Side-chain replacements in a nanobody against ribosomal protein bS6

The starting design is a nanobody (VHH) of 123 residues, modelled against a sheet and an adjoining loop of small ribosomal subunit protein bS6 from Chloroflexota. All structures and outcomes here come from prediction, and none has been confirmed by experiment.

Target sequence: MVAQRVRDYEMVIILSPEATEDELTGILDRVDGWITERGGEIKERDIWGLKRFAYPIKKFMEGNYSLTTFKIDVGMAQDLDRYLKSSEDILRALVVKL

Starting nanobody: QVQLVESGGGLVQAGGSLRLSCAASGSTFRILMAGWYRQAPGKERELVAAILLSVFQDYADSVKGRFTISRDNAKNTVYLQMNSLKPEDTAVYYCNFLVRIYEGGSRVLGFYWGKGTPVTVSS

Here is the predicted structure of the unmutated complex.
């Protein structure tokens, strides 16, 4: 296995619309820590804030959106995806390789 | 600054197809999220389709299976392919971009709307 294939990624994390600023920061810091503990590097974090998308049927839900740009090994990015999906305090996450 | 220009609207018979384009120009930027909205006379503007980054898209139920949103990052353009058009799809269609702008060492987020492109579907 080639463990040294570091790539650039972006992730969007959607958190509860009812979360406080401290809760949002705490969750995002936990995810950043997960990445850095595995040799990744956080490049940027953009907080988009509370977003609401109204549909006749709810497909894009209201929530606190953020975008993080980072580097991590390709194998760890798959582990990150599983970690995010198992996290009950994260409503939705999307990880995209750049 | 970023400018959005929609194109591809017009008059079409029911059952026909149109492809709308929304081209962005201006400062150095990245498109983070894009959406197509429509507004029929006397109604509120409604979200029809949206795309987040390049991988997650969703649609209003009324157009699901008939409309497809896509993007071409090389051209900074977002498309709405509209198939099996119905008279109920008659509206002015607007695009909206959330972008990250890189300008003079600064990074900012911006929301931009197009001017709209009318679509009329006749019986």

Numbering is sequential along each chain and follows no antibody scheme. The binder's L32, L52, L98 and L109 gather around target W48, while its L52, L53, V55 and F56 cover a hydrophobic patch formed by target V12, L94 and V96. Binder M33, L47, A50 and D58 meet the target's F53, K59, F60 and Y65. Salt bridges join binder R30 to target E10, binder R100 to target E44 and D46, and binder R107 to target E44. Every replacement below is made in the binder, on the best design so far.

1. I'd call R107K+F111D a predicted winner for binding the target. In CDR3, R107 pairs only with target E44, whereas the lysine lies against both E44 and D46, forms salt bridges with them and hydrogen-bonds to the backbone of target R45. Neither F111 nor D111 holds a steady contact in this model. The lysine offers the more visible explanation, but the two arrive together and the credit cannot be divided. Both are carried forward.

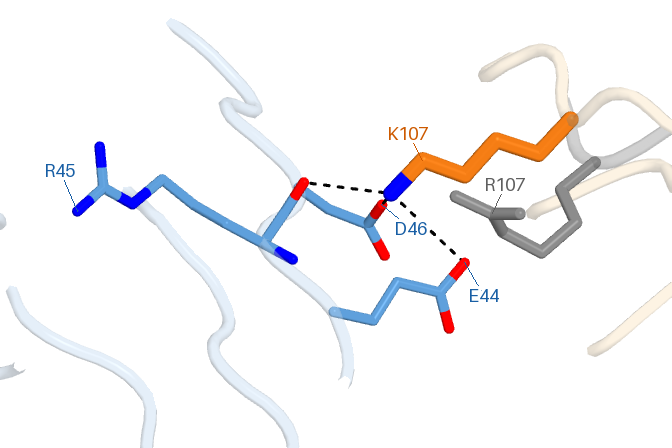
R107K beside target E44, R45 and D46, with the old side chain in gray, the new one in orange and the target's residues in blue. These views use one predicted model apiece and draw its polar contacts as dashes; the text counts only contacts that most of the models share.

2. The L53E variant should bind far less tightly than the best design so far, according to the prediction. L53, in CDR2, rests against target V96. With glutamate the model cannot place the binder reliably, so there are no new contacts to read. My inference is that a carboxylate is unwelcome on a hydrophobic patch, particularly with target E10 nearby. Leucine stays.

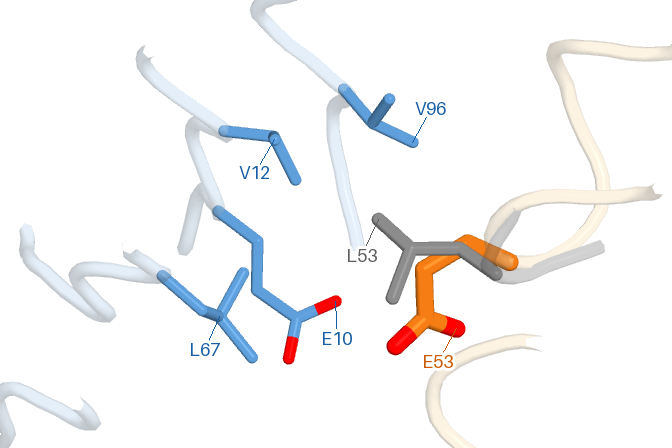
L53E laid onto the earlier design's pose, with target E10, V12, L67 and V96.

3. The short version for L52F: predicted binding is worse. This CDR2 leucine nestles among target V12, W48, F60 and L94. Phenylalanine gives those up for target Y65, and binder F56 also comes away from target K59. The rigid ring is probably too bulky for the space the leucine fills, and the variant is dropped.

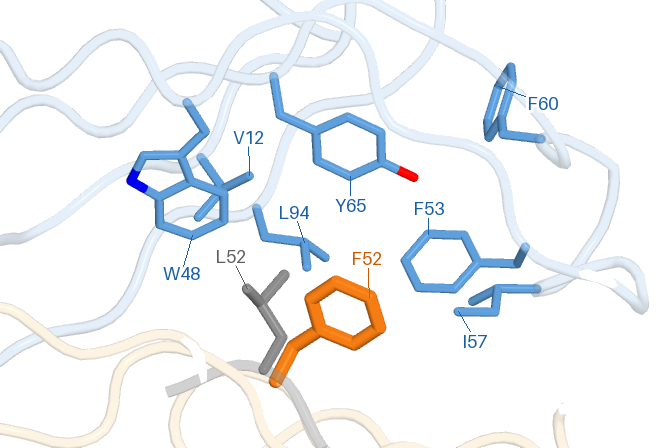
L52F among target V12, W48, F60, Y65 and L94.

4. Were the binder to take on F56Y+Y59E, the expected result would be little change in binding. In CDR2, Y56 keeps the phenylalanine's packing against target K59, F60 and L94 and adds a hydrogen bond to target R92. Position 59 only grazes target I57 with either side chain. The new bond may merely repay the cost of taking a hydroxyl out of water, or the two replacements may offset each other. Neither is kept.

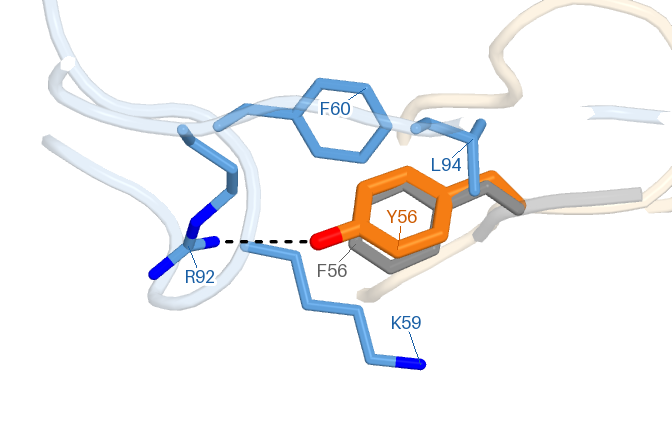
F56Y with target K59, F60, R92 and L94.

5. For the R100A variant, the computed verdict is inconsequential. Alanine removes a CDR3 salt bridge to target D46 and makes no lasting contact of its own. This arginine seems to contribute little on balance, perhaps because binder K107 already serves the same acidic patch. With nothing gained, R100 remains.

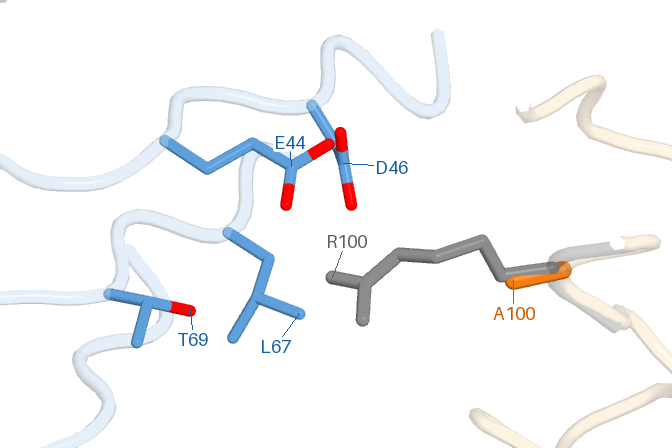
R100A near target E44, D46, L67 and T69.

6. For L98F, the predicted binding outlook is positive. The CDR3 leucine touches only target W48, while phenylalanine keeps that contact and also reaches target K51. A broad, flat ring can lie against both an indole and the aliphatic stem of a lysine, which plausibly accounts for the gain. F98 joins the design.

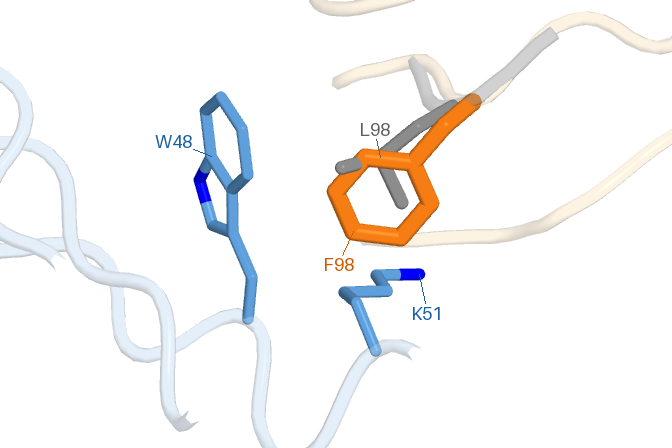
L98F against target W48 and K51.

7. I'd call R100K a winner in predicted binding. Where arginine pairs with target D46 alone, lysine bridges E44 and D46 and lies against D46. Binder L52 also picks up contact with target L94. Since alanine did about as well as arginine, positive charge alone is probably not enough here, and the lysine seems to place its charge better between the two carboxylates. It is carried forward.

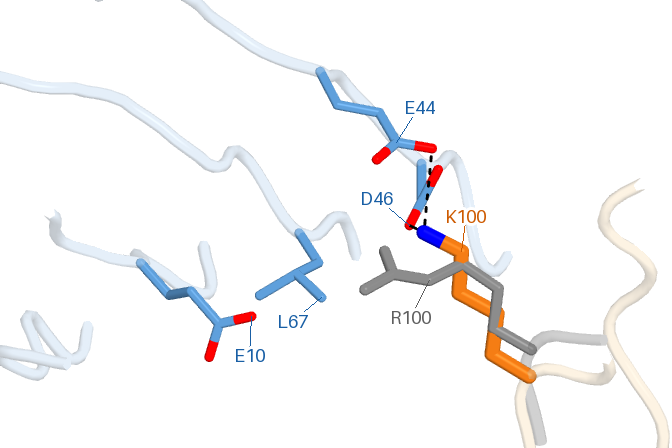
R100K with target E10, E44, D46 and L67.

8. The F98M variant is expected to bind less tightly than the best design so far. Methionine still touches target W48 and K51, but the salt bridge that binder D111 has by now formed with K51 disappears. The ring may help hold that lysine in position in a way the flexible methionine does not. F98 stays.

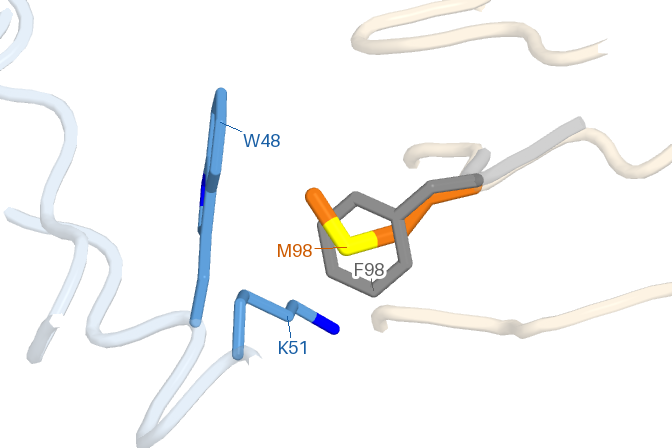
F98M beside target W48 and K51.

9. The short version for A50L: likely no change in predicted binding. This CDR2 alanine contacts target F60, and leucine extends to target F53 as well. Elsewhere, binder F56 gains target V96 while binder L52 loses target L94. The extra bulk appears to redistribute the packing without improving it, so alanine is retained.

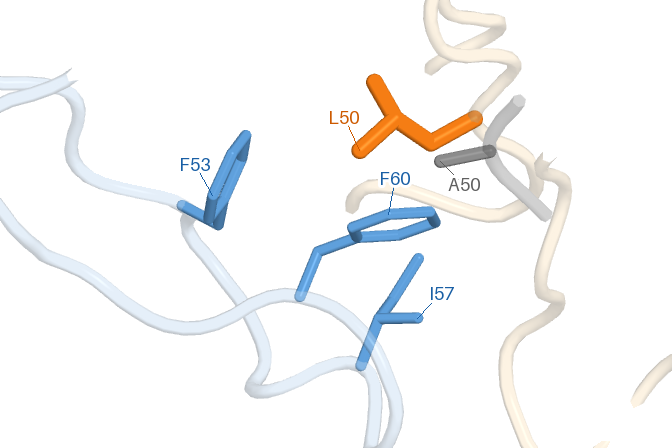
A50L with target F53, I57 and F60.

10. Were the binder to take on L53G+D111G, the predicted result would be a large loss of binding. L53 sits against target V12, whereas glycine only brushes target E10 and W48, and G111 cannot keep the salt bridge to target K51. Binder S54 gains hydrogen bonds to target E10, and binder L52 trades target L94 for Y65, which binder M33 lets go. These new contacts apparently do not compensate, though I cannot say which glycine costs more. The pair is discarded.

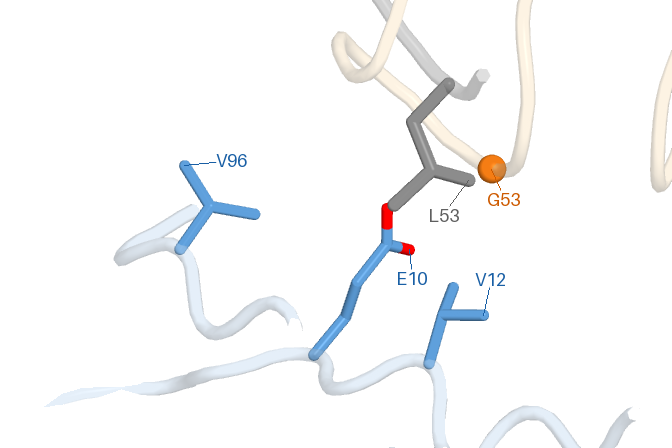
L53G near target E10, V12 and V96.

11. For the K100E variant, the computed verdict is detrimental. The salt bridges to target E44 and D46 give way to a carboxylate close to D46, and binder D111 loses its pairing with target K51. Exchanging attraction for repulsion is the natural explanation, and K100 stays.

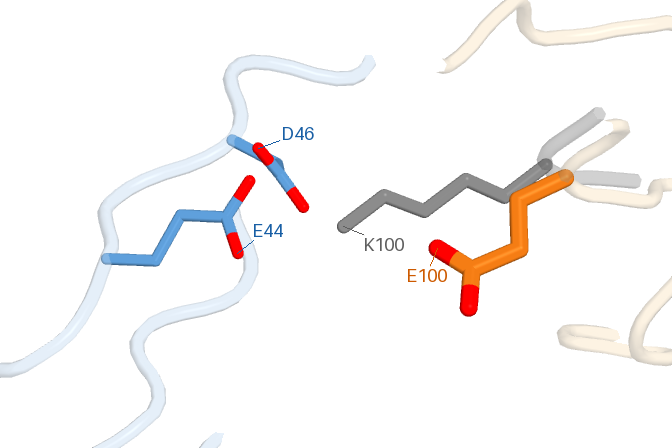
K100E facing target E44 and D46.

12. For F98H, the predicted binding outlook is negative. Histidine keeps the contacts with target W48 and K51 and adds a hydrogen bond to K51, but the binder moves on the target. Its A50 and L52 leave target F60, and its framework L47 trades target I57 for A54. That lost packing may outweigh the new bond, so the variant is set aside.

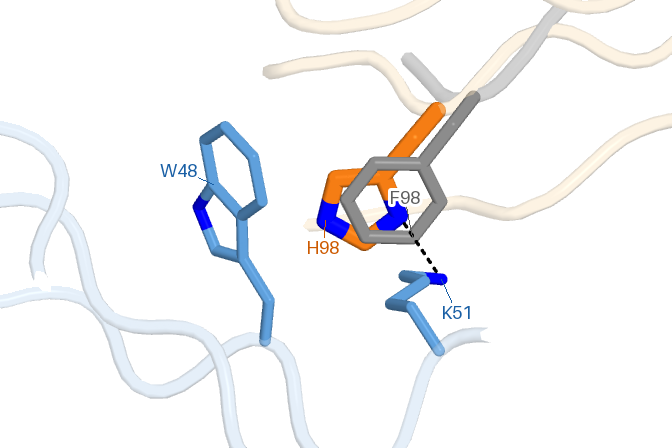
F98H with target W48 and K51.

13. I'd call I51V neutral for predicted binding. Either side chain at this CDR2 position only skims target F60, so removing a methyl group presumably matters little. A backbone hydrogen bond appears between binder L47 and target A54 without any evident benefit. I51 is kept.

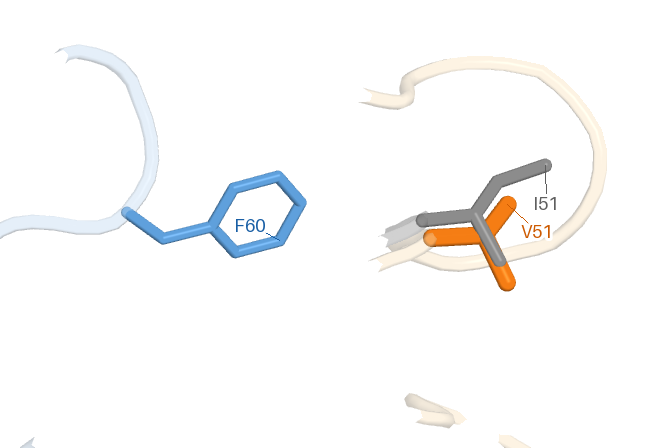
I51V near target F60.

14. The F98V variant is predicted to bind much less tightly than the best design so far. Phenylalanine spans target W48 and K51, whereas valine loses W48 and scarcely reaches K51. Failing to cover these two residues is the likely cost, and the replacement is not taken.

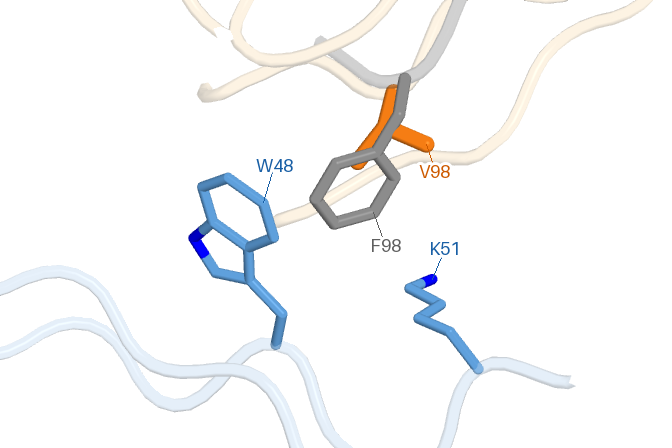
F98V beside target W48 and K51.

15. The short version for L52I: likely better binding in the model. Isoleucine keeps target W48 and L94 but releases V12 and F60, and the binder settles into a different position. Binder L47 gains target R52 and A54, and binder L53 gains target W48. Meanwhile, binder L47 and D58 leave target I57, and binder A50 leaves target F60. As the isoleucine itself has fewer partners, I suspect its branched shape helps by letting the surrounding interface sit better. It is carried forward.

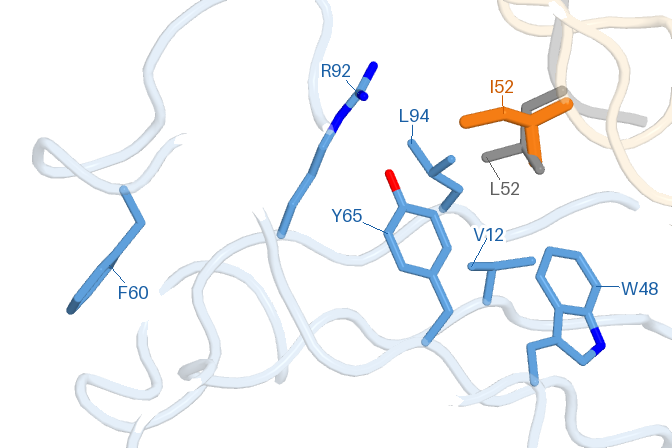
L52I among target V12, W48, F60, Y65, R92 and L94.

16. Were the binder to take on Y59R+F98M, the modelled result would be a large loss of binding. Binder Y59 lightly touches target A54 and Y55, and the arginine skims target F60 instead. M98 still meets target W48 and K51. The binder shifts, with its L47 losing target R52 and A54 and its L53 exchanging target W48 for V96. F98M was unfavorable alone in an earlier background, so the arginine's share is uncertain. Neither is kept.

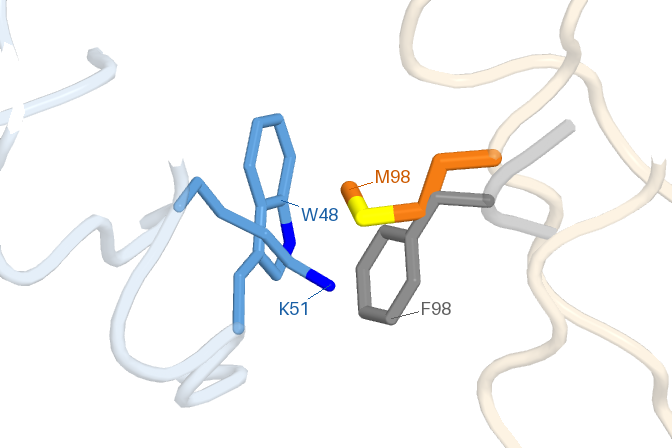
F98M with target W48 and K51.

17. For the Y59K variant, the computed verdict is detrimental. Tyrosine and lysine both make only glancing contact with target A54 and Y55, so the contacts do not explain the loss. Added positive charge may be unwelcome near a target loop rich in basic residues, but that is a guess. Y59 stays.

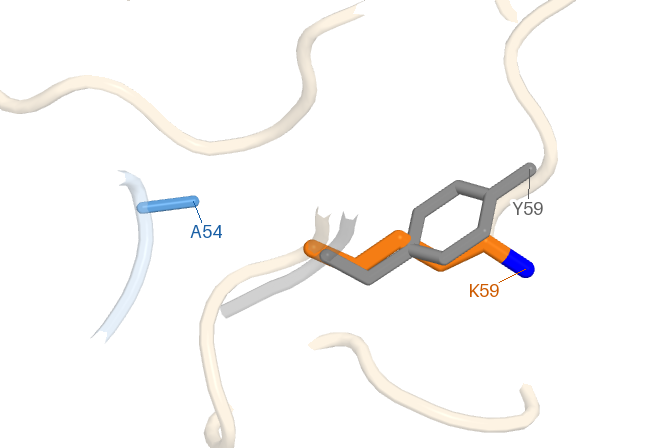
Y59K near target A54.

18. For F98T, the predicted binding outlook is neutral. Threonine keeps contact with target W48 and K51 and hydrogen-bonds to K51, while binder L109 gains target D46. Valine, of nearly the same shape, fared far worse, so the hydroxyl may make up for the smaller surface. However, valine was tried before L52I, and histidine's bond to K51 did not rescue that variant. F98 remains.

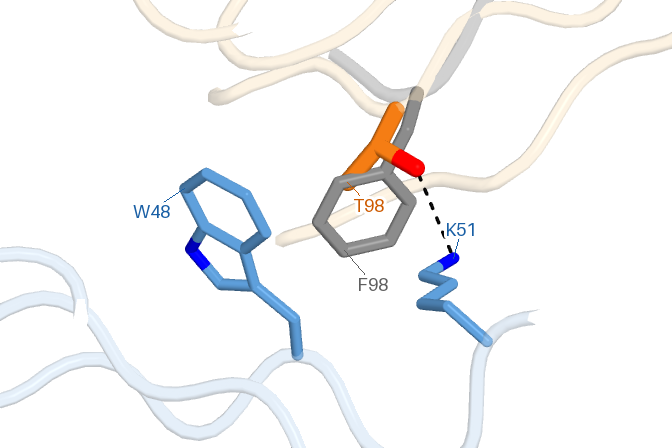
F98T against target W48 and K51.

19. I'd call D58S+Y59M a loser for predicted binding, by a wide margin. In CDR2, D58 lies against target Y55, hydrogen-bonds to it and forms a salt bridge with target R92. Serine instead rests on target K59 and F60, while binder M59 leaves target A54 and Y55 to graze I57. The binder shifts, with its A50 and I52 contacting target F60, its L47 losing target R52 and A54, and its L53 losing target W48. Removal of the aspartate's polar anchor is a plausible cause, but the methionine may contribute. The pair is dropped.

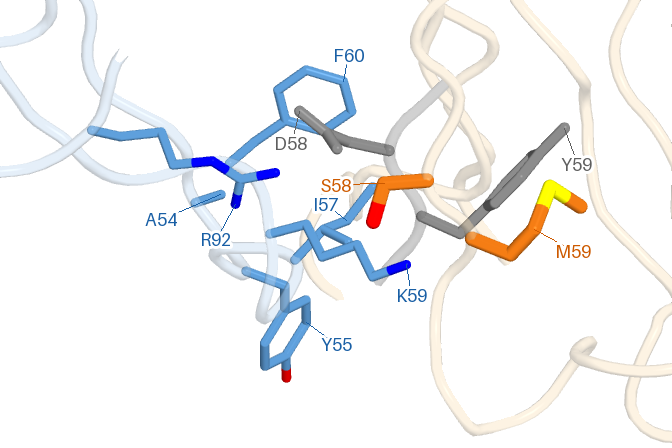
D58S+Y59M with target A54, Y55, I57, K59, F60 and R92.

The best design overall is the variant from paragraph 15, carrying L52I+L98F+R100K+R107K+F111D. Its interface is modelled with confidence, and it is predicted to bind far better than the start.

Final nanobody: QVQLVESGGGLVQAGGSLRLSCAASGSTFRILMAGWYRQAPGKERELVAAIILSVFQDYADSVKGRFTISRDNAKNTVYLQMNSLKPEDTAVYYCNFFVKIYEGGSKVLGDYWGKGTPVTVSS

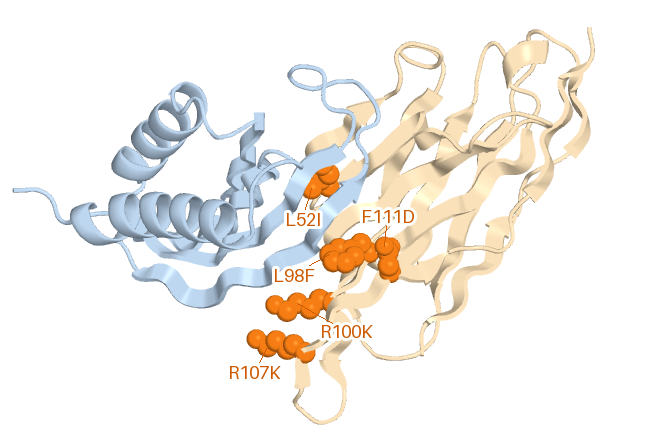
The whole final complex, with the target in pale blue, the binder in pale orange and the side chains that differ from the start as orange spheres.

The predictions favor a binder that surrounds target W48 with nonpolar side chains, here L32, M33, I52, L53, F98 and L109, and continues across target V12, L94 and V96 with CDR2, including V55 and F56. At binder position 52, isoleucine is preferred to leucine, and an aromatic ring does worse. Position 53 appears to need a hydrophobic side chain, since both variants that remove its leucine fare very poorly. Position 98 should reach both target W48 and K51. Phenylalanine does this well and threonine is comparable in the final background, while leucine, methionine, histidine and especially valine fall short.

Around that core, the predictions favor well-placed complementary charges. Binder K100 and K107 face the acidic patch at target E44 and D46, binder R30 pairs with target E10, and binder D111 with target K51. Binder D58 engages target Y55 and R92, while framework L47 rests on target R52, F53 and A54. Of these positions, only 100 was varied on its own, so the other assignments are less certain. The things to avoid are acids at binder positions 53 and 100, a basic residue at 59, and probably the loss of D58. The replacements tried at 50, 51 and 56 bring no predicted gain, and an added contact or hydrogen bond does not by itself promise a better fit.